Researcher: Let's start with the two sequences. The target is a methyltransferase from the Parcubacteria group, and the sequence may be one domain of it.
Target: MTIIPYQDYLDGTAKVLQESQTETERYEVEVLGREFIVNPGVFSPKYFEDTAFFAAEVPKLVKPKDDFLEIGSGTGIVLVHTALSGVNKGIGIDISHGAYLNTLANIRKHGLQKKVTVRHGDLYDPLSADEKFDVIFWNTPFGFVDRYNLTVFEKAVFDPGYQATERYIIQGRNHLKPYGRLLIGFSTTLGRFDLLQKFLQQSDFTVRLAAKTASMETHPVFFELFEATPLT
Starting binder: SEEEREKARRELREAFREFLEAMRKLQRSGSAKSRAKRSGSDPEVVEEAAERVEKSRKEYQKAWRAFLQAMLRLQEAQ

Folding the sequences together gives this model.
């Protein structure tokens, strides 16, 4: 059983996190040949390697006729890359108001306003019950902790008890069209894959590994893209 | 051992602090490049700012990988 003790992070993270959030200006980054706005305090540069991986791989699983939803859109990099590759429509949702505004800025920067929107809210809460999608994606916060009072920044990395991951799967089933699927960004190296598999089984999903990458050649940390399909 | 676990925790905290500092450096260099472009600075000034962003990006990626390794080492020491 692999558990990262959250208290070990907390003793050092709150002060440094406040210092890192003093920057007030937006900046731009390049991911897979496209430029994106990064607003202050949005947790995008931390995930450049896995963000680029998902921005390259998620669009391969989405067709031009698909309705696409991204939970935890962040800066909107994956949402924008997916939409530019082709979608019927795209929606991003982020619990962080700053991330919501950042995704909106990038939707506008790339001229996607007619096909892509973003909403502020917790997981599926901003959706009506009859809004359904062919593909739903979340690059989950794979860090398992047993403490529940996290800042928005810490929620980008850690999920207390995997409660949000469980809700993503359970409630996600209710927002899938026929033959729709959930996509799950994860790290089996750093996360509790046994818990992820349990939630998928309990919600009647089968799962396959769609793509995998590593952070380093020596002692690699792996990132995975899983595709979960409802059992019939 | 408890000593190995405590060493791994200290290394993780330090790696996380270094990662956040690298993030701040990337943010500052990115903002400086954006300001130089908006103000119509000479091409040499804009290019120098772009080089600083690229250097900061590489340091950020290195710090991120070090943080991931520290997380892994703590798990292995458990």
């Amino acid at each position: 059983m692999t558990i990262i003790p959250y208290q070990d992070y907390l003793d050092g993270t709150a002060k440094v996190l406040q210092e890192s959030q003093t920057e007030t200006e937006r900046y731009e980054v390049e991911v897979l040949g496209r430029e994106f706005i990064v607003n202050p305090g949005v947790f995008s540069p931390k995930y450049f390697e896995d963000t680029a991986f998902f921005a390259a791989e998620v669009p391969k699983l989405v067709k031009p006729k698909d309705d696409f939803l991204e939970i935890g859109s962040g800066t909107g990099i994956v949402l924008v890359h997916t939409a530019l590759s082709g979608v019927n429509k795209g929606i991003g949702i982020d619990i962080s108001h700053g991330a919501y505004l950042n995704t909106l800025a990038n939707i506008r920067k790339h001229g996607l306003q007619k096909k892509v929107t973003v909403r502020h809210g917790d997981l599926y809460d901003p959706l009506s019950a009859d809004e359904k999608f062919d593909v739903i994606f979340w690059n989950t916060p794979f860090g398992f902790v047993d403490r529940y009072n996290l800042t928005v920044f810490e929620k980008a990395v850690f999920d207390p008890g995997y409660q949000a991951t469980e809700r993503y799967i359970i409630q996600g089933r209710n927002h899938l069209k026929p033959y729709g699927r959930l996509l799950i960004g994860f790290s089996t190296t750093l996360g509790r894959f046994d818990l992820l598999q349990k939630f998928l089984q309990q919600s009647d999903f089968t799962v396959r590994l769609a793509a995998k990458t590593a952070s380093m050649e020596t002692h690699p940390v792996f990132f995975e893209l899983f595709e979960a399909t409802p059992l019939t | 051992s408890e000593e190995e676990r405590e060493k791994a925790r200290r290394e993780l905290r330090e790696a996380f602090r270094e990662f956040l500092e690298a993030m701040r450096k990337l943010q500052r260099s990115g903002s400086a490049k954006s300001r130089a472009k908006r103000s119509g600075s000479d091409p040499e000034v804009v290019e120098e700012a772009a080089e600083r962003v690229e250097k900061s990006r590489k340091e950020y990626q290195k710090a991120w990988r070090a943080f991931l390794q520290a997380m892994l080492r703590l798990q292995e020491a458990q």
What does the site look like?

Modeller: The binder is a 78-residue minibinder that lays two helices on the target. The target's surface there mixes greasy and aromatic residues (Y27, F43, P45, F153, V221, F223) with acidic ones (E23, E25, E49) and some exposed backbone. Both the structures and the outcomes we discuss are computed, not measured, so whether any design really binds is unknown. Each trial is compared with the reference, the best design so far.

Researcher: Trial 1 is S31R, on helix 1. The binder's serine hydrogen-bonds to the backbone of target E25 and R26 and packs against E25. Does arginine suit a spot beside an acid?

Modeller: The mutation is predicted to be strongly damaging, so the reference stays. The model cannot place R31 with confidence, so the serine's contacts have no dependable replacement. Arginine's charge should suit E25, so its much greater size may be the problem.

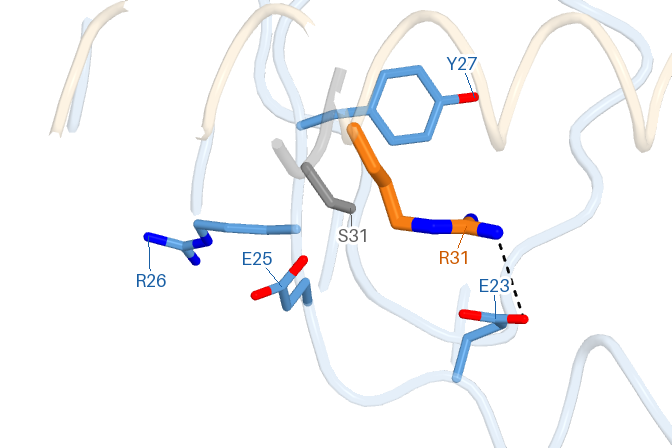
Close-up of S31R, with the old side chain gray, the new one orange and target residues E23, E25, R26 and Y27 blue. Only one of the repeated predictions is pictured each time, with dashes for its possible hydrogen bonds; some don't hold up in repeat predictions, and the text doesn't count them.

Researcher: Trial 2 is L68V, on helix 2. The binder's leucine sits against target V221 and F223. Valine is greasy too, only smaller. Is that enough?

Modeller: Predicted affinity falls sharply, and the reference is unchanged. V68 has no reliable placement in the model. Valine keeps the greasy character but is shorter, so it probably fills the space beside V221 and F223 less well.

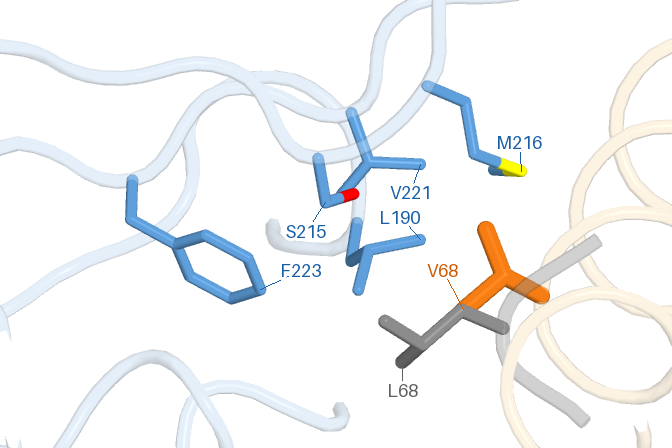
Close-up of L68V beside target residues L190, S215, M216, V221 and F223.

Researcher: Trial 3 puts three mutations on helix 2: R57M, L68W and L72Y. In the reference, the binder's R57 lies on target F48, L68 on V221 and F223, and L72 only grazes T189, L190 and H219. Does more bulk help?

Modeller: The set is predicted to impair binding badly, and it is not carried forward. None of the three new side chains settles into a trustworthy position. Tryptophan may be too large for the place leucine fills, but the trial cannot separate the three effects.

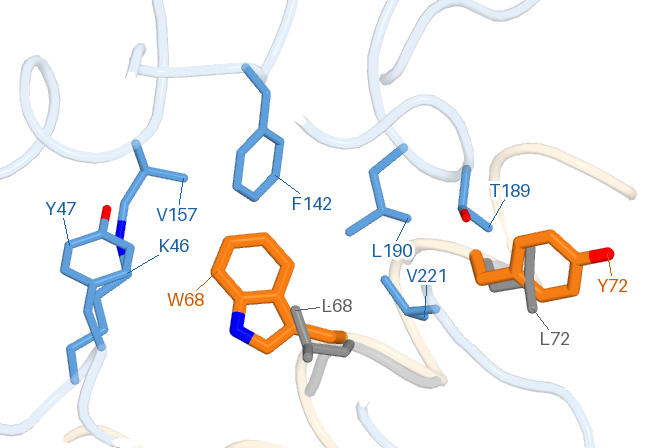
Close-up of L68W and L72Y, laid onto the earlier design's pose, with target residues K46, Y47, F142, V157, T189, L190 and V221.

Researcher: Trial 4 combines S31Q, L68Q and L72F. So glutamine replaces both the hydrogen-bonding serine and the greasy leucine, while phenylalanine enlarges position 72. What happens?

Modeller: This one ranks far worse, and the reference holds. Again, no new side chain has a pose worth trusting. A polar glutamine at 68 is a poor chemical match for target V221 and F223, which may contribute, though the share of each mutation is unknown.

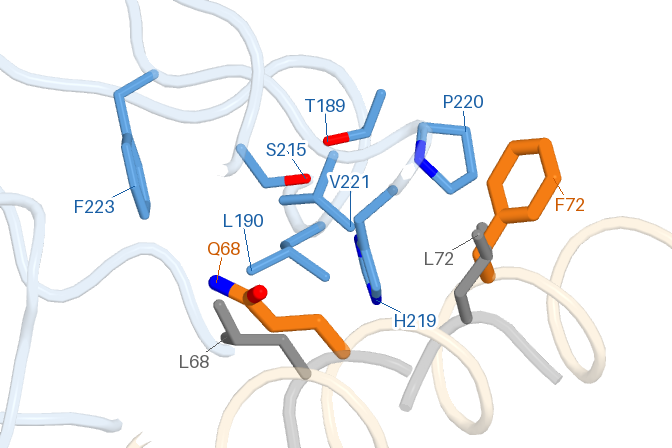
Close-up of L68Q and L72F, with target residues T189, L190, S215, H219, P220, V221 and F223.

Researcher: Trial 5 is Y60F, on helix 2, where the binder's tyrosine packs against target F48. The ring stays and only the hydroxyl goes. Does the target notice?

Modeller: It does: Y60F is predicted to be damaging, and the reference stays. F60 is not confidently placed. The only contact listed for the tyrosine is with F48, which phenylalanine could in principle also make, so the contacts do not explain the loss.

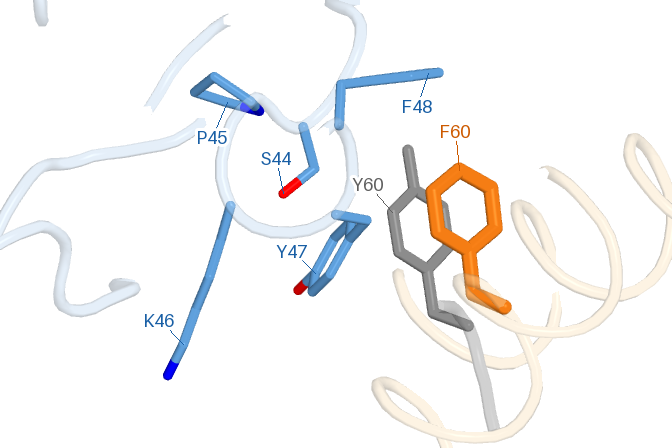
Close-up of Y60F near target residues S44, P45, K46, Y47 and F48.

Researcher: Trial 6 returns to S31R, now with R57Y and Q75K. The binder's Q75 packs on target L190 and hydrogen-bonds to its backbone, near the far end of helix 2. How does the trio fare?

Modeller: The trio ranks worse, so it is dropped. The binder shifts on the target, yet R31 still packs on E25 and Y57 on F48. K75 now hydrogen-bonds to the backbone of T189 and G191 instead of L190, and the binder's L68 gains L190. With so much contact kept, the listed interactions do not account for the result.

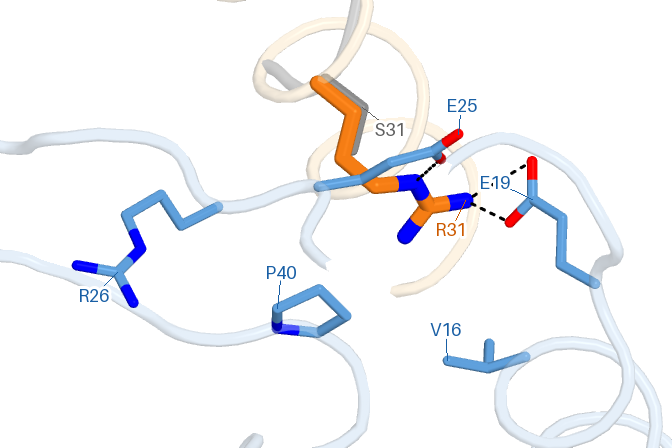
Close-up of S31R, with the old binder laid onto the new pose and target residues V16, E19, E25, R26 and P40.

Researcher: Trial 7 is F19R, R28H and Q69N. In the reference, the binder's F19 packs on target F43, R28 has no lasting contact, and Q69 packs on M216 and hydrogen-bonds to the backbone of H219. Your verdict?

Modeller: Strongly harmful, by prediction, and the reference is kept. All three replacements lack a dependable pose. Swapping an aromatic ring for a charged chain beside F43 is a plausible cost, but Q69N may matter as well.

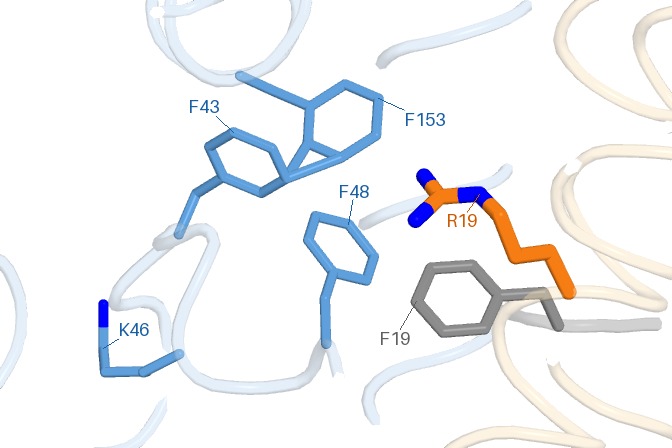
Close-up of F19R, with target residues F43, K46, F48 and F153.

Researcher: Trial 8 tests position 19 alone, with F19K. Can lysine stand in for phenylalanine against target F43?

Modeller: Not according to the model: F19K is predicted to impair binding, and the reference remains. K19 is not placed with confidence. Here the effect belongs to one mutation, and the likely reason is that lysine's charged end replaces an aromatic ring that suits F43.

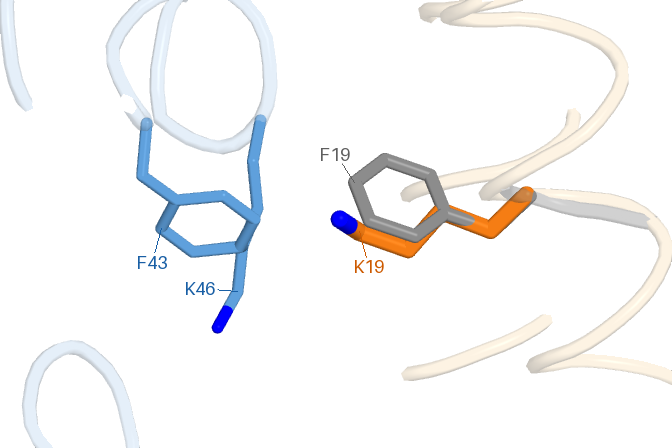
Close-up of F19K, laid onto the earlier design's pose, with target residues F43 and K46.

Researcher: Trial 9 joins L26Q, S31T and Y60R. The binder's L26 starts out packed on target Y27 and F48, S31 sits by E25, and Y60 lies on F48. Two greasy or aromatic groups turn polar. What does the model say?

Modeller: The combination is predicted to be advantageous and becomes the new reference. The binder shifts. Q26 does little more than graze V29, T31 packs on E23, E25 and Y27, and R60 still covers F48. Elsewhere the binder's L20 reaches T13, M23 reaches P45, and R38 forms a salt bridge with E25. That new charge pairing may help, but no single mutation can take the credit.

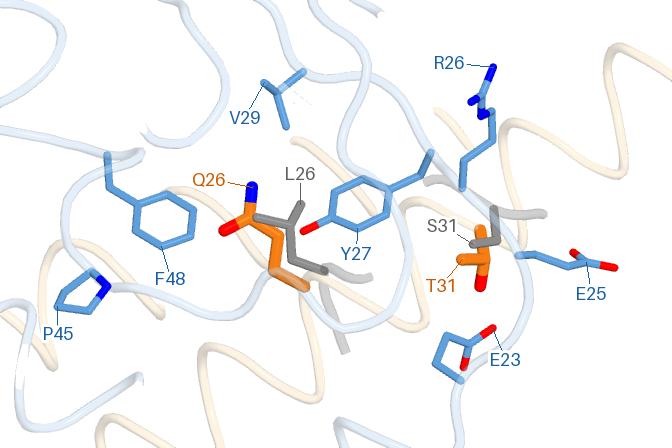
Close-up of S31T and L26Q, with target residues E23, E25, R26, Y27, V29, P45 and F48.

Researcher: Trial 10 builds on that with L20I, R38L and R60V. The binder's L20 now packs on target T13, V16 and F153, R38 pairs with E25, and R60 covers F48. Are greasier side chains welcome?

Modeller: Predicted affinity falls, so the trial 9 design remains the reference. I20 keeps only F153, L38 has no steady contact, and V60 moves to Y47. The binder's F16, F67 and M71 pick up contacts, while F19 and M23 both lose P45. Losing the charge pairing with E25 is one likely cost among several changes.

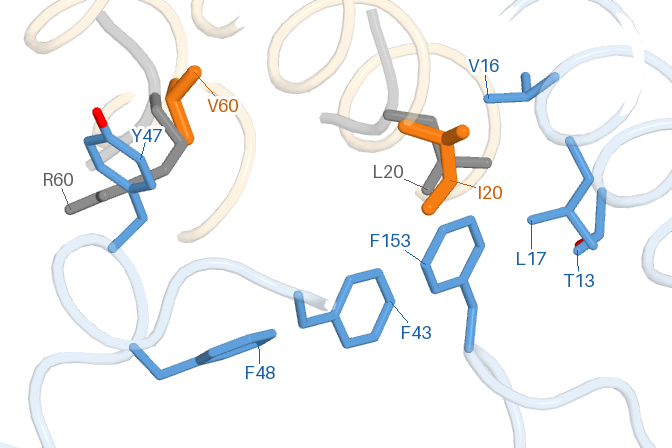
Close-up of L20I and R60V, with target residues T13, V16, L17, F43, Y47, F48 and F153.

Researcher: Trial 11 is G30M, R60I and Q69S. The binder's G30 barely meets target Y27, R60 lies on F48, and Q69 uses M216 and the backbone of H219. Does filling the glycine's space pay off?

Modeller: As a set, these mutations rank far worse, and the reference does not move. M30 does pack on Y27, but I60 finds no steady partner, and S69 loses both M216 and its hydrogen bond, just brushing H219. The binder also shifts, and its M23 gives up S44 and P45. Serine is probably too short to do glutamine's job, though the losses are shared.

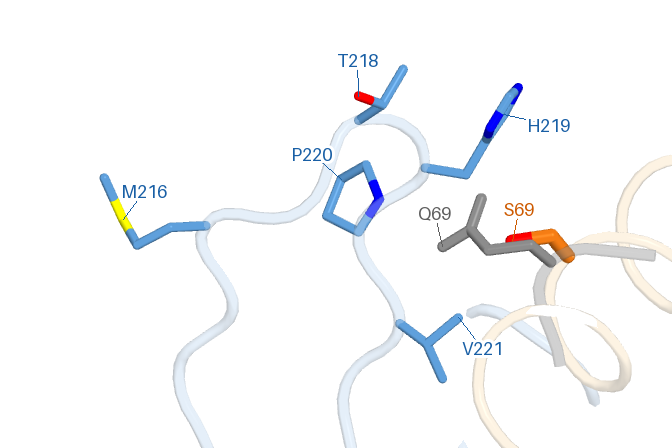
Close-up of Q69S, with target residues M216, T218, H219, P220 and V221.

Researcher: Trial 12 is R9K, F19Q and M23N, all on helix 1. The binder's R9 has no steady contact, F19 packs on target P45, and M23 touches F43, S44, P45, F48 and F153. Can polar groups work here?

Modeller: They are predicted to be harmful together, and the reference stands. Q19 keeps P45 and adds a hydrogen bond to its backbone, while K9 only skims D8. N23, however, retains F43 alone out of five partners. Asparagine is shorter and more polar than methionine, which probably costs greasy contact.

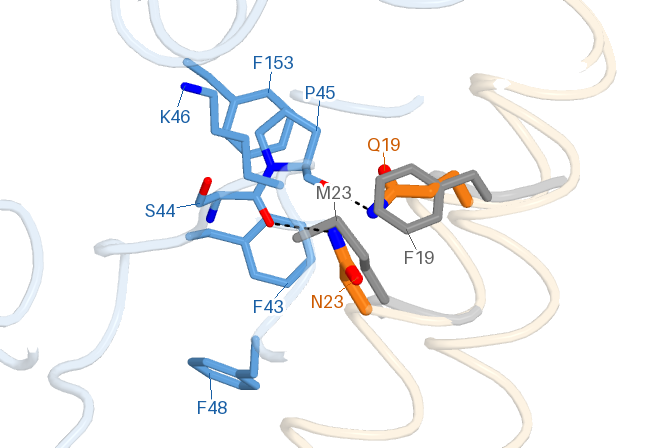
Close-up of M23N and F19Q, with target residues F43, S44, P45, K46, F48 and F153.

Researcher: Trial 13 is the single mutation R24L, on helix 1. The binder's arginine packs on target S20 and forms a salt bridge with E23. What happens when that charge goes?

Modeller: R24L is predicted to improve binding, and it is carried forward as the new reference. L24 packs on V16, E19, S20 and F43. The binder's R28 takes up a salt bridge with E23, and M71 reaches F158. The leucine likely gains from greasy contact with V16 and F43, while the charge on E23 still has a partner.

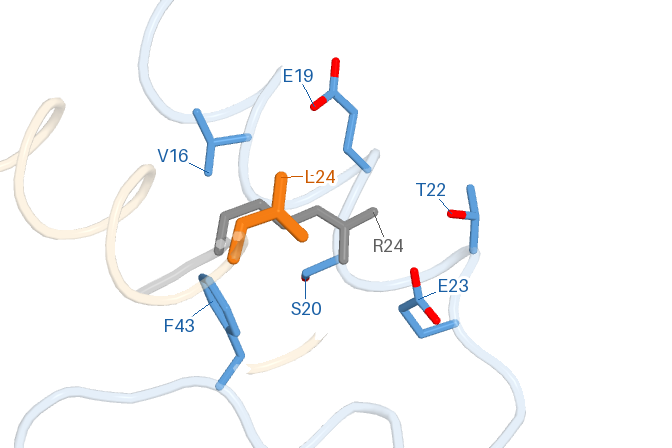
Close-up of R24L, with target residues V16, E19, S20, T22, E23 and F43.

Researcher: Trial 14 is F16Y, L20N and Q75M. The binder's F16 packs on target F153, L20 on T13, V16, F43 and F153, and Q75 barely meets T189, L190 and G191. Does the mix work?

Modeller: It ranks worse, leaving the reference as it was. The binder adopts a different pose. Y16 packs on D8 and hydrogen-bonds to its backbone, N20 hydrogen-bonds to K15, and M75 packs on I4 and T189. The new polar contacts may not repay the greasy ones lost at 16 and 20, but the change of pose blurs the comparison.

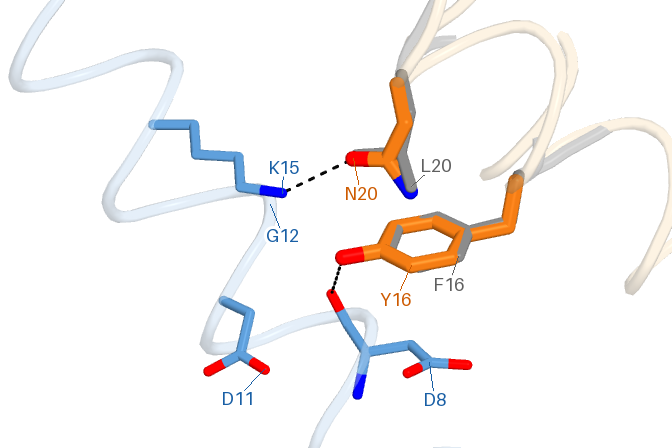
Close-up of F16Y and L20N, with the old binder laid onto the new pose and target residues D8, D11, G12 and K15.

Researcher: Trial 15 is L24D, R38K and R60E. The binder's L24 rests on target V16, E19, S20 and F43, R38 pairs with E25, and R60 now pairs with E49. What do two new acids and a lysine do?

Modeller: The three together are predicted to be severely damaging, so the reference stays. D24 retains only S20, K38 finds no steady contact, and E60 moves to F48. The binder's R65 does pick up a salt bridge with E49. Adding negative charge near an already acidic surface is the likely trouble, though the trial does not rank the three.

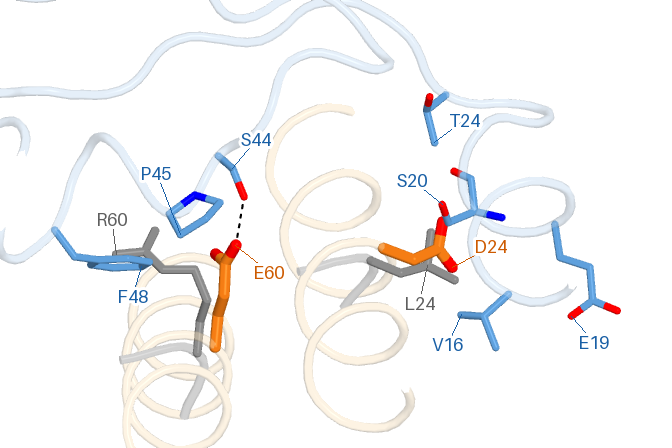
Close-up of L24D and R60E, with target residues V16, E19, S20, T24, S44, P45 and F48.

Researcher: Trial 16 is E14G, G30Y and Q75K. The binder's E14 touches nothing steadily, G30 barely meets target Y27, and Q75 barely meets T189, L190 and G191. Glycine can loosen a helix, so how does this balance out?

Modeller: The balance is favorable: the set is predicted to be helpful and becomes the reference. G14 still makes no steady contact. Y30 packs on Y27 and V29, and K75 packs on L190 while hydrogen-bonding to the backbone of T189 and G191. The binder's R17 and Q27 also gain hydrogen bonds, to the backbone of D8 and S20. Aromatic Y30 beside Y27 is a plausible contributor, but the gain cannot be divided.

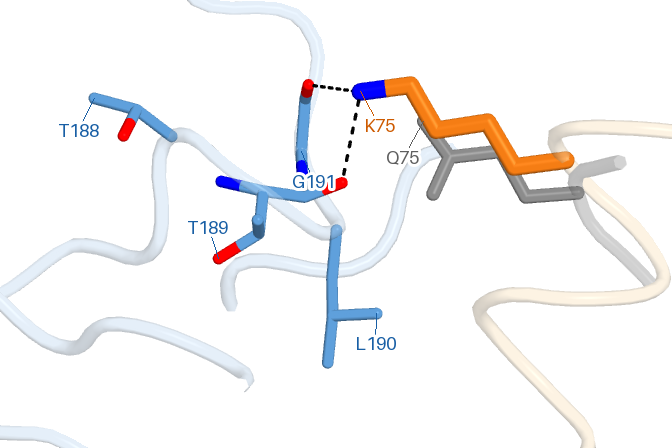
Close-up of Q75K, with target residues T188, T189, L190 and G191.

Researcher: Trial 17 is R13F, M23L and R60Y. The binder's R13 packs on target Y6 and Y9, M23 on F43, S44 and P45, and R60 pairs with E49. Are aromatic and greasy swaps any better here?

Modeller: They are predicted to impair binding, and the reference holds. F13 keeps both tyrosines, but L23 retains only F43, and Y60 trades E49 for F48. The binder's Q27 also loses its hydrogen bond to S20. Giving up the charge pairing with E49 may be part of the cost.

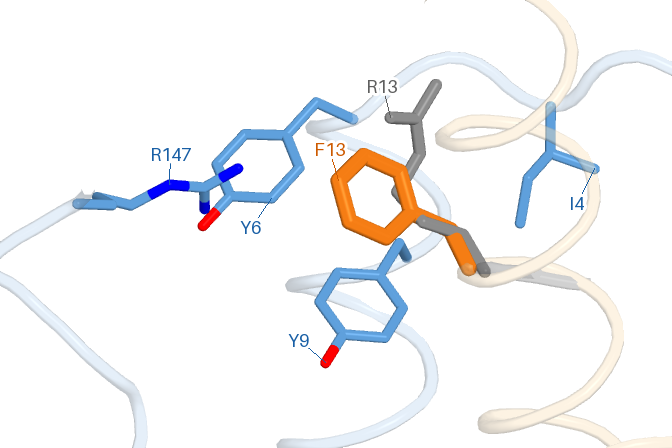
Close-up of R13F, with target residues I4, Y6, Y9 and R147.

Researcher: Trial 18 is R17K, F67V and L68F. The binder's R17 hydrogen-bonds to the backbone of target D8 and packs on G12, F67 packs on V157, and L68 on L190, V221 and F223. What is the outcome?

Modeller: The trio ranks worse and is not adopted. K17 merely brushes D11, G12 and T13, and V67 loses V157. F68 keeps every leucine contact and adds S215, so its contacts alone do not reveal a fault. Valine's smaller size may explain the gap at 67.

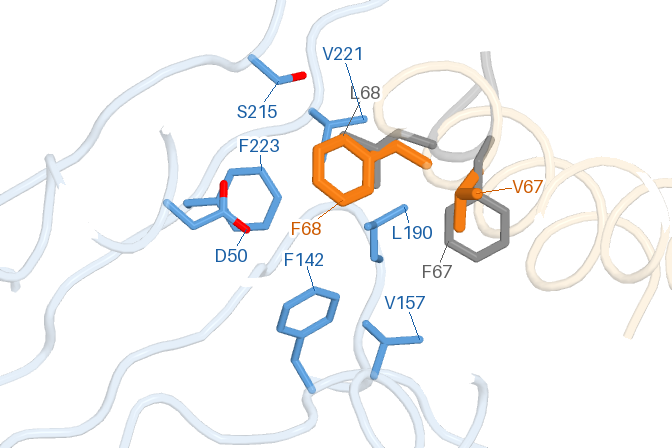
Close-up of L68F and F67V, with target residues D50, F142, V157, L190, S215, V221 and F223.

Researcher: So which design finishes as the overall best?

Modeller: The one from trial 16, which is predicted to bind far better than the start. It carries E14G, R24L, L26Q, G30Y, S31T, Y60R and Q75K.
Final binder: SEEEREKARRELRGAFREFLEAMLKQQRSYTAKSRAKRSGSDPEVVEEAAERVEKSRKERQKAWRAFLQAMLRLKEAQ

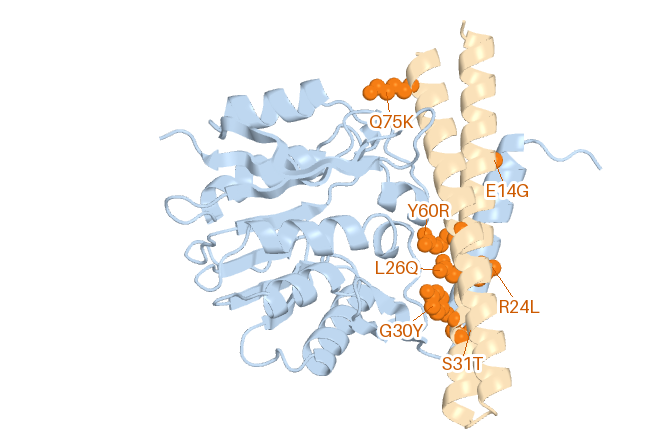
The whole final complex, with the target pale blue, the binder pale orange and the side chains that differ from the start as orange spheres.

Researcher: What, then, does this target want from a binder?

Modeller: The predictions favor a greasy stripe along helix 1, with the binder's F16, F19, L20, M23 and L24 covering target F43, P45 and F153 and their neighbors. Leucine at 24 is the clearest gain, since it was tested alone. Lysine at 19 is disfavored on its own, and polar swaps at 16, 20 and 23 appear only in sets that rank worse.

Around that stripe, the target's acids call for positive charge. In the final model, the binder's R28 pairs with E19, R35 with E23, R38 with E25 and R60 with E49. Every set that replaces R38 or R60 ranks worse, so both look worth keeping, though neither is isolated. Position 31 seems to want a small polar residue: arginine fails there alone, while threonine arrives within a favorable set.

On helix 2, the predictions favor leucine at 68, against L190, V221 and F223. Valine alone is strongly disfavored, and the sets with tryptophan, glutamine or phenylalanine also rank worse. Q69 is best left to reach M216 and the backbone of H219. Y30 and K75 make sensible contacts in the final model, but K75 also appears in a losing set, so their own value remains open.

The things to avoid are added acids near E19 and E49, short or polar stand-ins for the greasy residues, and the assumption that more contacts always mean a better predicted design.